Reshaping a minibinder against an Acidilobus endonuclease

The target was an endonuclease, an enzyme that cuts nucleic acids, from Acidilobus; this sequence may be just one domain of it.

Target sequence: MGVSRFHARLQYIVASYLKEKGYSVDVERCVDGIHHADVYADNGKETVIVEVETGYVPPIFIERAEEYLWARTIVKTIKYACLASEFYIATPSYVKMAVPSILLEPTDSYDEVLNASRLVGLYFGERWAEETLKRVHECRLTGLMLVNISRRGVKVLKGRELEALTTFNV

The binder was a helical protein of 85 residues.

Starting design: MTVLEAMKNKKDGKLLLKIIAEKYSKELVNELLKLIKENDDKLSDDEASDRVIEEFGKIFEKYGAEESYFQNFAAIFMEIVMPLQ

Predicted structure:
């Protein structure tokens, strides 16, 4: 089954954007022998992975959708962030992402790591809860890419801009 | 098949519309479906579908609905109107 048509469209807009920036770009590239990154880009010095989020949440989780998306962002970051120089999440411009602050800066708080692990475990199972405990301190989200579909444009949010979108706990 | 019919026949679309009607109101759902029906012949155009999504956002806001309901409805809608590439 691959990805939905909407998901694929976002991948190709991001891919086109990165090609314009001078990268050689693959879509749905296997990056670790198991997982396929939505977009993988390489310019000979830097590598970039981008994972697409359409804003879709399984209806059974709709009343807890922010918590679910928060946890899913952690899982995607753990899967991919250390496999490239930079790691981004791309969304349609109208999707409001809650970015886990634990992915932006290292934390000394064991309670924050435990809470992140608990939420990941709730939605994605014990294996990912364990991976979160082990690895979240090493995995960073570089930024967001906001995609305008009709204009086929990408706006990149990093650093201070991204910090305005963070949540501490769900 | 119209976009309206596709939205009602898609399992997740049908379920989400039921949840929205129960949690907020049938009037919210009726406004969404009316907007889809009124624009049906234009929805293959990306600019038209983007404008319709902006109007969906205003409708959800009018009824005090949480962002997640709008964003999920928009994702399902875009999956339906997006042509295969």
């Amino acid at each position: 089954m691959g990805v939905s048509r909407f998901h694929a469209r976002l991948q190709y807009i991001v891919a086109s954007y990165l090609k314009e920036k001078g990268y050689s770009v693959d879509v749905e590239r296997c990056v670790d022998g198991i997982h396929h990154a939505d977009v993988y880009a390489d310019n000979g010095k830097e590598t970039v992975i981008v994972e697409v989020e359409t804003g879709y949440v399984p209806p059974i989780f709709i009343e807890r959708a922010e918590e679910y998306l928060w946890a899913r962002t952690i899982v995607k970051t753990i899967k991919y962030a250390c496999l490239a120089s930079e790691f981004y999440i791309a969304t349609p411009s109208y999707v409001k992402m809650a970015v886990p602050s634990i992915l932006l800066e290292p934390t000394d708080s064991y309670d924050e790591v435990l809470n992140a692990s608990r939420l990941v475990g709730l939605y994605f199972g014990e294996r990912w809860a364990e991976e979160t405990l082990k690895r979240v301190h090493e995995c960073r989200l570089t930024g967001l890419m906001l995609v305008n579909i009709s204009r086929r444009g990408v706006k990149v949010l990093k650093g201070r801009e991204l910090e305005a979108l963070t949540t501490f706990n769900v | 098949m119209t976009v309206l019919e596709a939205m009602k026949n898609k399992k997740d679309g049908k379920l989400l519309l039921k949840i929205i009607a129960e949690k907020y109101s049938k009037e919210l759902v009726n406004e969404l479906l009316k907007l889809i029906k009124e624009n049906d012949d234009k929805l293959s155009d990306d600019e038209a579908s983007d404008r319709v999504i902006e109007e969906f956002g205003k409708i959800f806001e009018k009824y005090g609905a949480e962002e997640s309901y709008f964003q999920n409805f928009a994702a399902i809608f875009m999956e339906i109107v997006m042509p295969l590439q």

The site combined a target helix carrying Arg5, Phe6 and Arg9 with loops around Tyr56, Pro59 and Ile62, around Tyr94, and around Ser150. The binder met it mainly with its fifth helix, supported by the second and fourth. All structures and binding outcomes here were computed, and none was measured. Below, target residues are labelled as such, and all others belong to the binder.

In the first trial, Pro83Glu was flagged as a predicted affinity gain. Proline, late in the fifth helix, had only grazed target Arg5, whereas the glutamate formed a hydrogen bond to it through its backbone. Removing proline's constraint may have let the helix end settle, and a negative charge plausibly suited this arginine-bearing patch, although no salt bridge appeared. This variant became the working design.

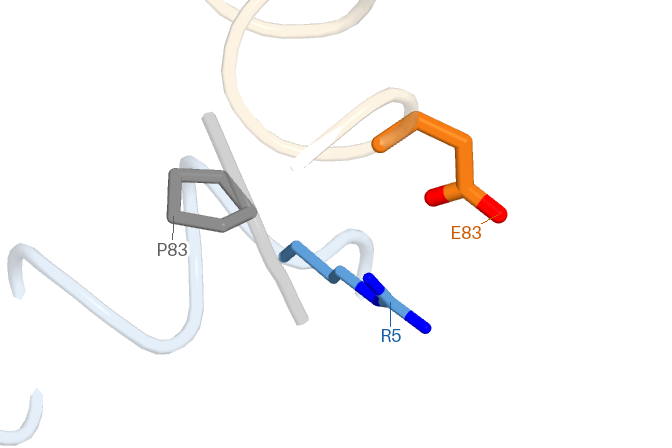
Pro83Glu beside target Arg5, with the old binder laid onto the new pose, the old side chain gray, the new one orange and target residues blue. Dashes in these pictures mark polar contacts in a single prediction; the text counts only contacts that most of the models share.

The Ile53Val/Tyr69Phe variant, set against the working design, was predicted to bind about equally well. Valine in the fourth helix still rested on target Tyr94, and phenylalanine in the fifth still lay against target Ile62. Lys23 gained a salt bridge to target Glu63, with no net benefit. Both changes preserved nonpolar contact, which probably explains the tie, and neither was kept.

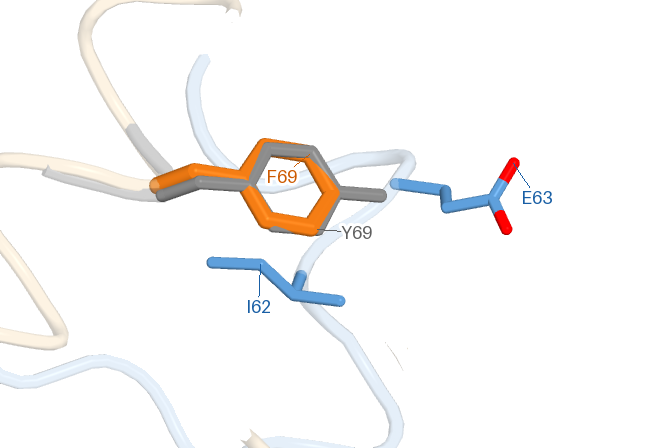
Tyr69Phe with target Ile62 and Glu63.

With Asp46Glu/Met82Tyr applied, binding was predicted to go up. In the fourth helix, the longer glutamate kept the salt bridge to target Arg9 and the contact with target Ser150, lost a bridge to target Arg152, and reached target Ile149. Tyrosine covered target Arg5, Phe6 and Arg9 as methionine had, but its broad ring may have suited those flat groups better. The Lys23 bridge also appeared, while Ala75 left target Thr54. Neither change could be credited alone, and both entered the working design.

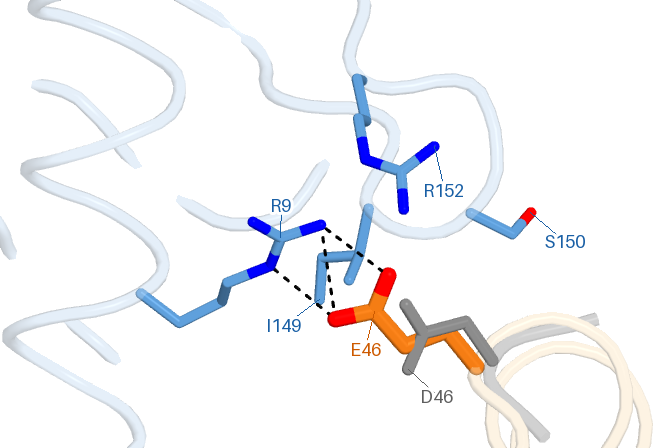
Asp46Glu with target Arg9, Ile149, Ser150 and Arg152.

Ser68Lys registered as making little difference to predicted affinity. Serine in the fifth helix had scarcely reached target Ile62 and Ala65. Lysine lay against target Glu63 and Ala65 and hydrogen-bonded to the backbone of the former, while Tyr69 also bonded to target Glu63. The cost of ordering a flexible side chain may have offset these additions, and serine stayed.

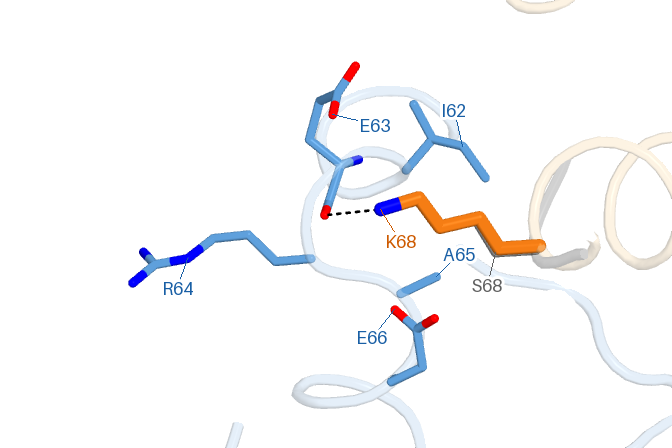
Ser68Lys with target Ile62, Glu63, Ala65 and Glu66.

The Ile53Tyr/Asn72Tyr variant was modelled as a far weaker binder and was dropped. Tyr53 still met target Tyr94. Asn72, in the fifth helix, had hydrogen-bonded to the backbone of target Val57; tyrosine lost that bond while extending its contacts to target Ala65 and Leu69. Glu46 and Asp50 also lost some of their hold on target Ile149 and Ser150. Extra bulk may have disturbed the fit, though either ring could have been responsible.

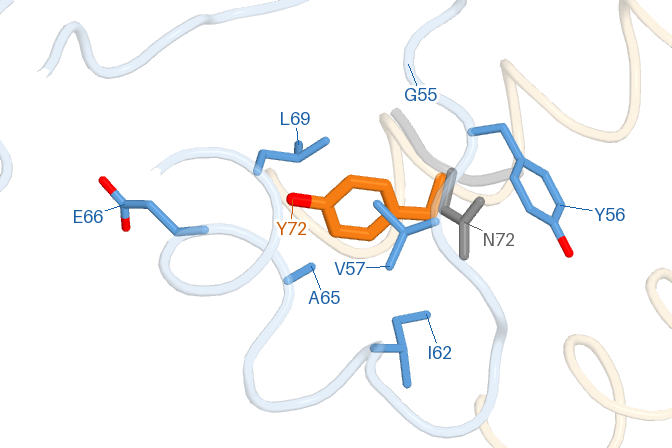
Asn72Tyr with target Val57, Ile62, Ala65 and Leu69.

When Glu46Gly/Ser68Glu was introduced, predicted binding went down. Glycine made no lasting contact, giving up the salt bridge to target Arg9 and the packing against target Ile149 and Ser150. Glu68 touched target Ala65 but brought its negative charge close to target Glu66. Lost attraction, added repulsion and glycine's poor fit to a helix were all plausible causes. The pair was discarded.

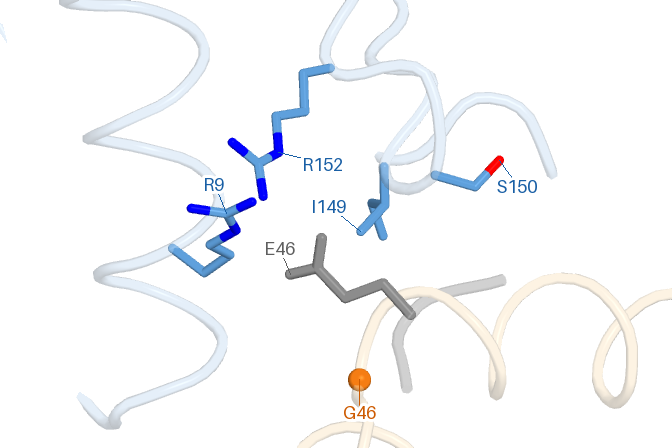
Glu46Gly with target Arg9, Ile149 and Ser150.

Glu79Met came out as roughly neutral for predicted affinity. Glutamate in the fifth helix had hydrogen-bonded to target Ser4 and leaned on target Phe6. Methionine lost the bond but touched both target Phe6 and Tyr56, apparently trading a polar contact for a nonpolar one of similar worth. Glutamate was retained.

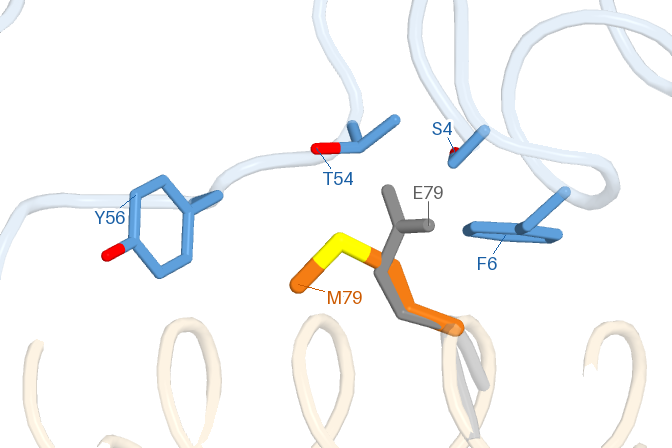
Glu79Met with target Ser4, Phe6 and Tyr56.

Compared with the working design, Glu47Phe/Gln85Asn was predicted to bind more weakly. Glu47, in the fourth helix, had rested on target Ser150, but phenylalanine found no stable partner. At the binder's tail, asparagine lost the hydrogen bond that Gln85 had made through its backbone to target Arg5. The Lys23 bridge and the contact of Glu46 with target Ile149 also went. These small losses may have added up, and the variant was set aside.

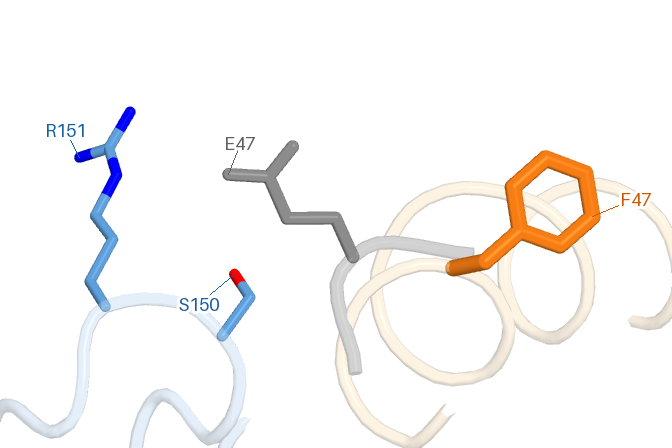
Glu47Phe with target Ser150 and Arg151.

On applying Ala74Gln/Glu83Arg, computed binding fell sharply. Alanine in the fifth helix had sat against target Tyr94. Glutamine added hydrogen bonds to that residue and the backbone of target Thr54, yet Phe70 lost its contact with target Tyr94, and Asp50 and Glu79 lost packing too. Arg83 kept the backbone bond to target Arg5 but put a positive charge near it. Crowding, repulsion or both may have outweighed the new bonds, and neither change was kept.

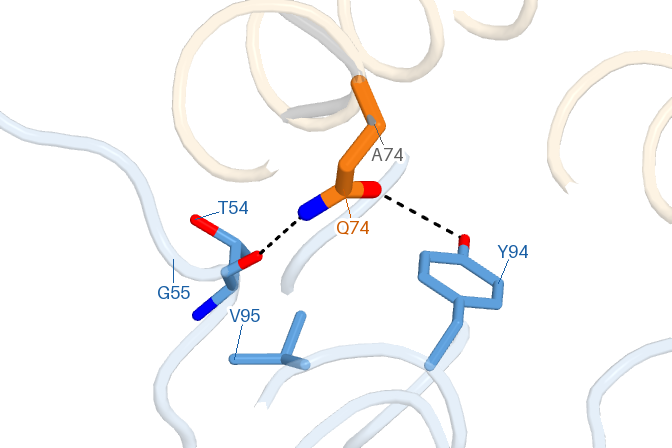
Ala74Gln with target Thr54 and Tyr94.

Ile19Met was flagged as leaving predicted affinity about level. From the second helix, both side chains touched target Pro59 and Ile62, suggesting that either nonpolar shape served this patch. Nearby, Tyr69 gained a hydrogen bond to target Glu63, while the binder's Glu66 came close to that same negative charge. Isoleucine stayed.

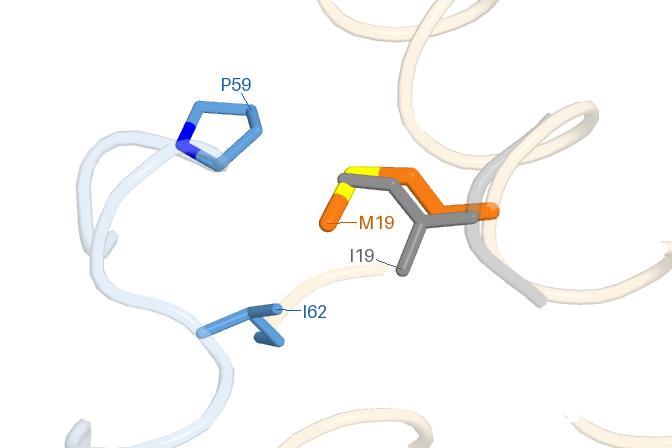
Ile19Met with target Pro59 and Ile62.

The Glu47Asn/Asn72Tyr variant was expected to bind much more weakly than the working design. Asn47 kept the contact with target Ser150. Tyr72 lay against target Tyr56 and Ile62, again without the bond to the backbone of target Val57, and Asp12 lost its hold on target Tyr56 and Pro59. Two large drops sharing Asn72Tyr cast suspicion on that change, although neither isolated it. The pair was rejected.

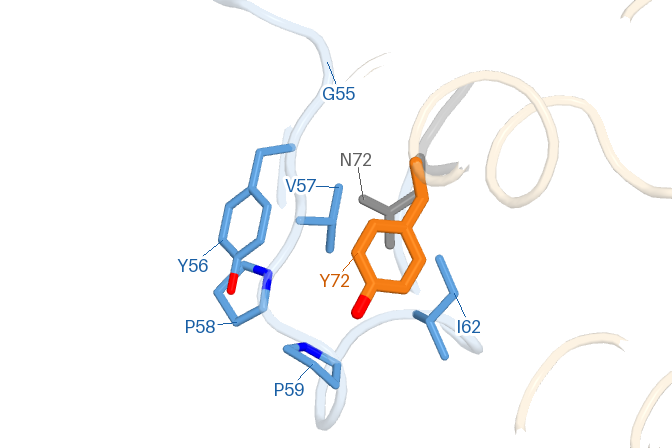
Asn72Tyr with target Tyr56, Val57, Pro59 and Ile62.

With Gln71Val in place, predicted binding stayed flat. Glutamine in the fifth helix had touched target Val95 and Lys96 and hydrogen-bonded to the latter's backbone. Valine gave up the bond and nestled against target Gly55 and Val95, while Glu67 also left target Lys96. Nonpolar packing seemed to compensate, and the working design was unchanged.

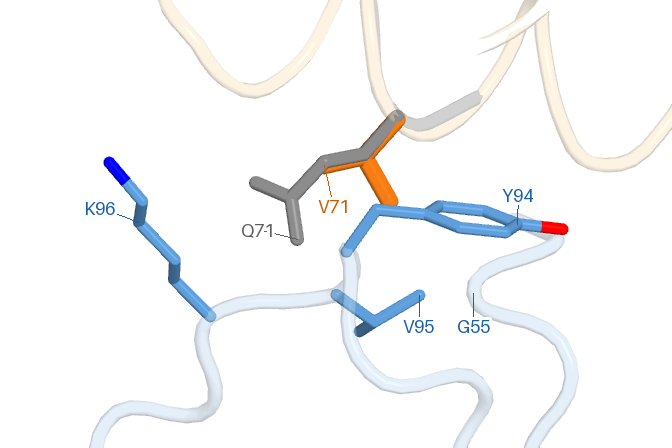
Gln71Val with target Gly55, Val95 and Lys96.

Ser68Trp/Gln71Val registered as no real shift in predicted affinity. Valine made the same contacts as before. Tryptophan spread across target Ala65, Glu66, Leu69 and Lys96, far beyond serine's reach, while Glu79 slipped off target Phe6. Since valine alone had been neutral, the large ring evidently brought no net gain, which its many contacts did not explain. Neither change was adopted.

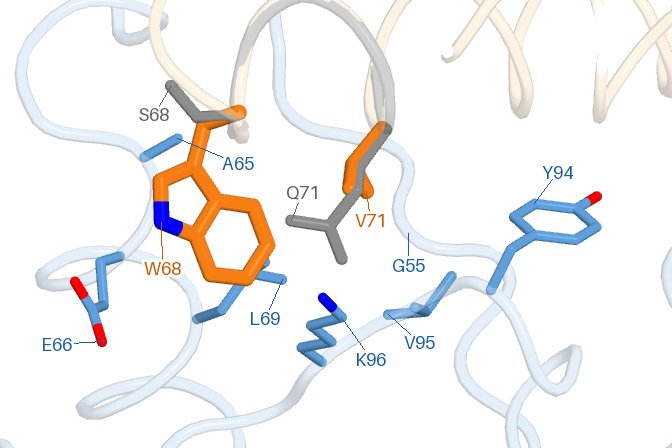
Ser68Trp/Gln71Val with target Gly55, Ala65, Glu66, Leu69, Val95 and Lys96.

The Tyr82Asn variant was modelled as a weaker binder. Asparagine still touched target Arg5 and Phe6 but no longer reached target Arg9, and Glu46, Asp50 and Glu79 each lost a packing contact. This single change suggested that a small polar side chain could not replace the ring's coverage of the target helix. Tyrosine stayed.

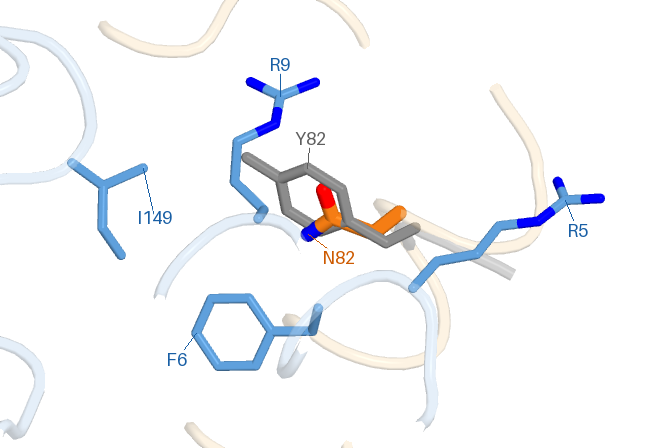
Tyr82Asn with target Arg5, Phe6 and Arg9.

When Ile53His/Tyr82Leu was applied, predicted binding declined. Histidine stayed on target Tyr94 and added a hydrogen bond to target Ser93, while leucine touched the same three residues as tyrosine. The fourth helix gained contacts, including a salt bridge from Asp45 to target Arg9, but Asp12 separated from target Tyr56 and Pro59. The binder may have shifted toward one side of the site at the other's expense. The cause could not be assigned to either change, and both were dropped.

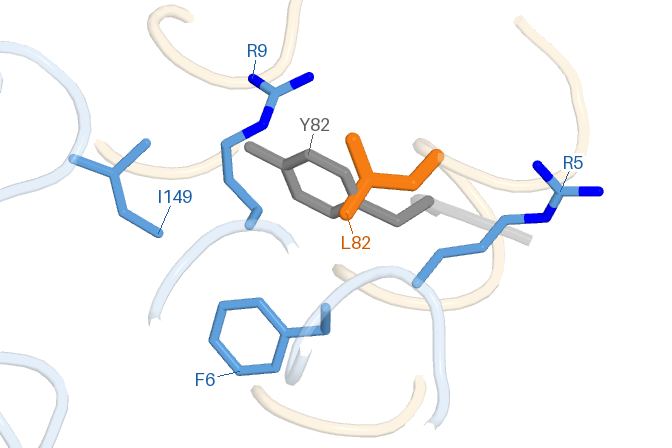
Tyr82Leu with target Arg5, Phe6 and Arg9.

Asp12Arg/Glu47Phe was flagged as a large predicted affinity loss. Aspartate in the second helix had hydrogen-bonded to target Tyr56 and touched target Pro59; arginine kept only packing against target Tyr56. Phe47 remained on target Ser150 this time, but Ile19, Glu46 and Gln71 each lost a contact. Replacing a short acid with a long base may have unsettled the interface, though phenylalanine could have contributed. The pair was not kept.

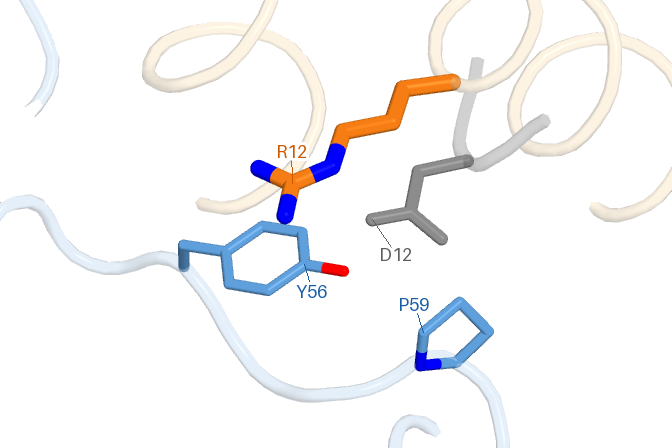
Asp12Arg with target Tyr56 and Pro59.

The best design overall carried Asp46Glu/Met82Tyr/Pro83Glu. It was predicted to bind far better than the starting design, with a confidently modelled interface.

Final design: MTVLEAMKNKKDGKLLLKIIAEKYSKELVNELLKLIKENDDKLSDEEASDRVIEEFGKIFEKYGAEESYFQNFAAIFMEIVYELQ

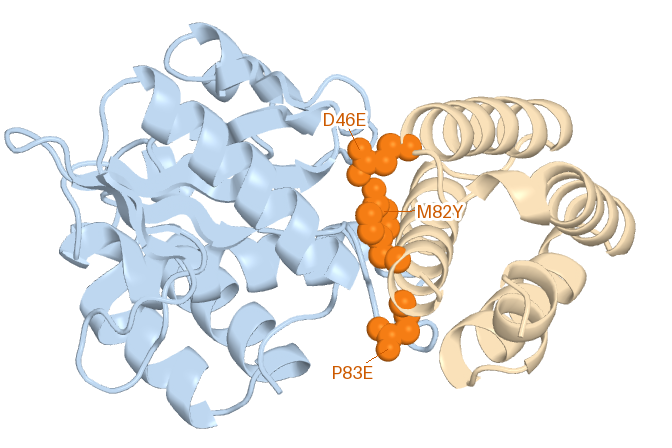
The whole final complex, with the target pale blue, the binder pale orange and side chains that differ from the start as orange spheres.

For this target, the predictions favored a large side chain at binder position 82, with tyrosine faring best over target Arg5, Phe6 and Arg9, and glutamate in place of proline at 83. They favored an acid at 46 facing target Arg9, and short polar side chains making hydrogen bonds: Asp12 to target Tyr56, Asn72 to the backbone of target Val57, and the untested Asp50 to target Ser150. Nonpolar contact came from positions 19 and 69 around target Pro59 and Ile62, and from Phe70, a compact aliphatic residue at 53 and a small Ala74 around target Tyr94.

Positions 19, 68, 71 and 79 accepted alternatives without predicted gain. The predictions argued against asparagine at 82 and, on evidence from paired changes only, against rings at 47, 53 or 72, glutamine at 74, glycine at 46, arginine at 12 or 83, and an acid at 68 beside target Glu66. Preserving contacts across the whole site generally fared better than adding new ones in one corner.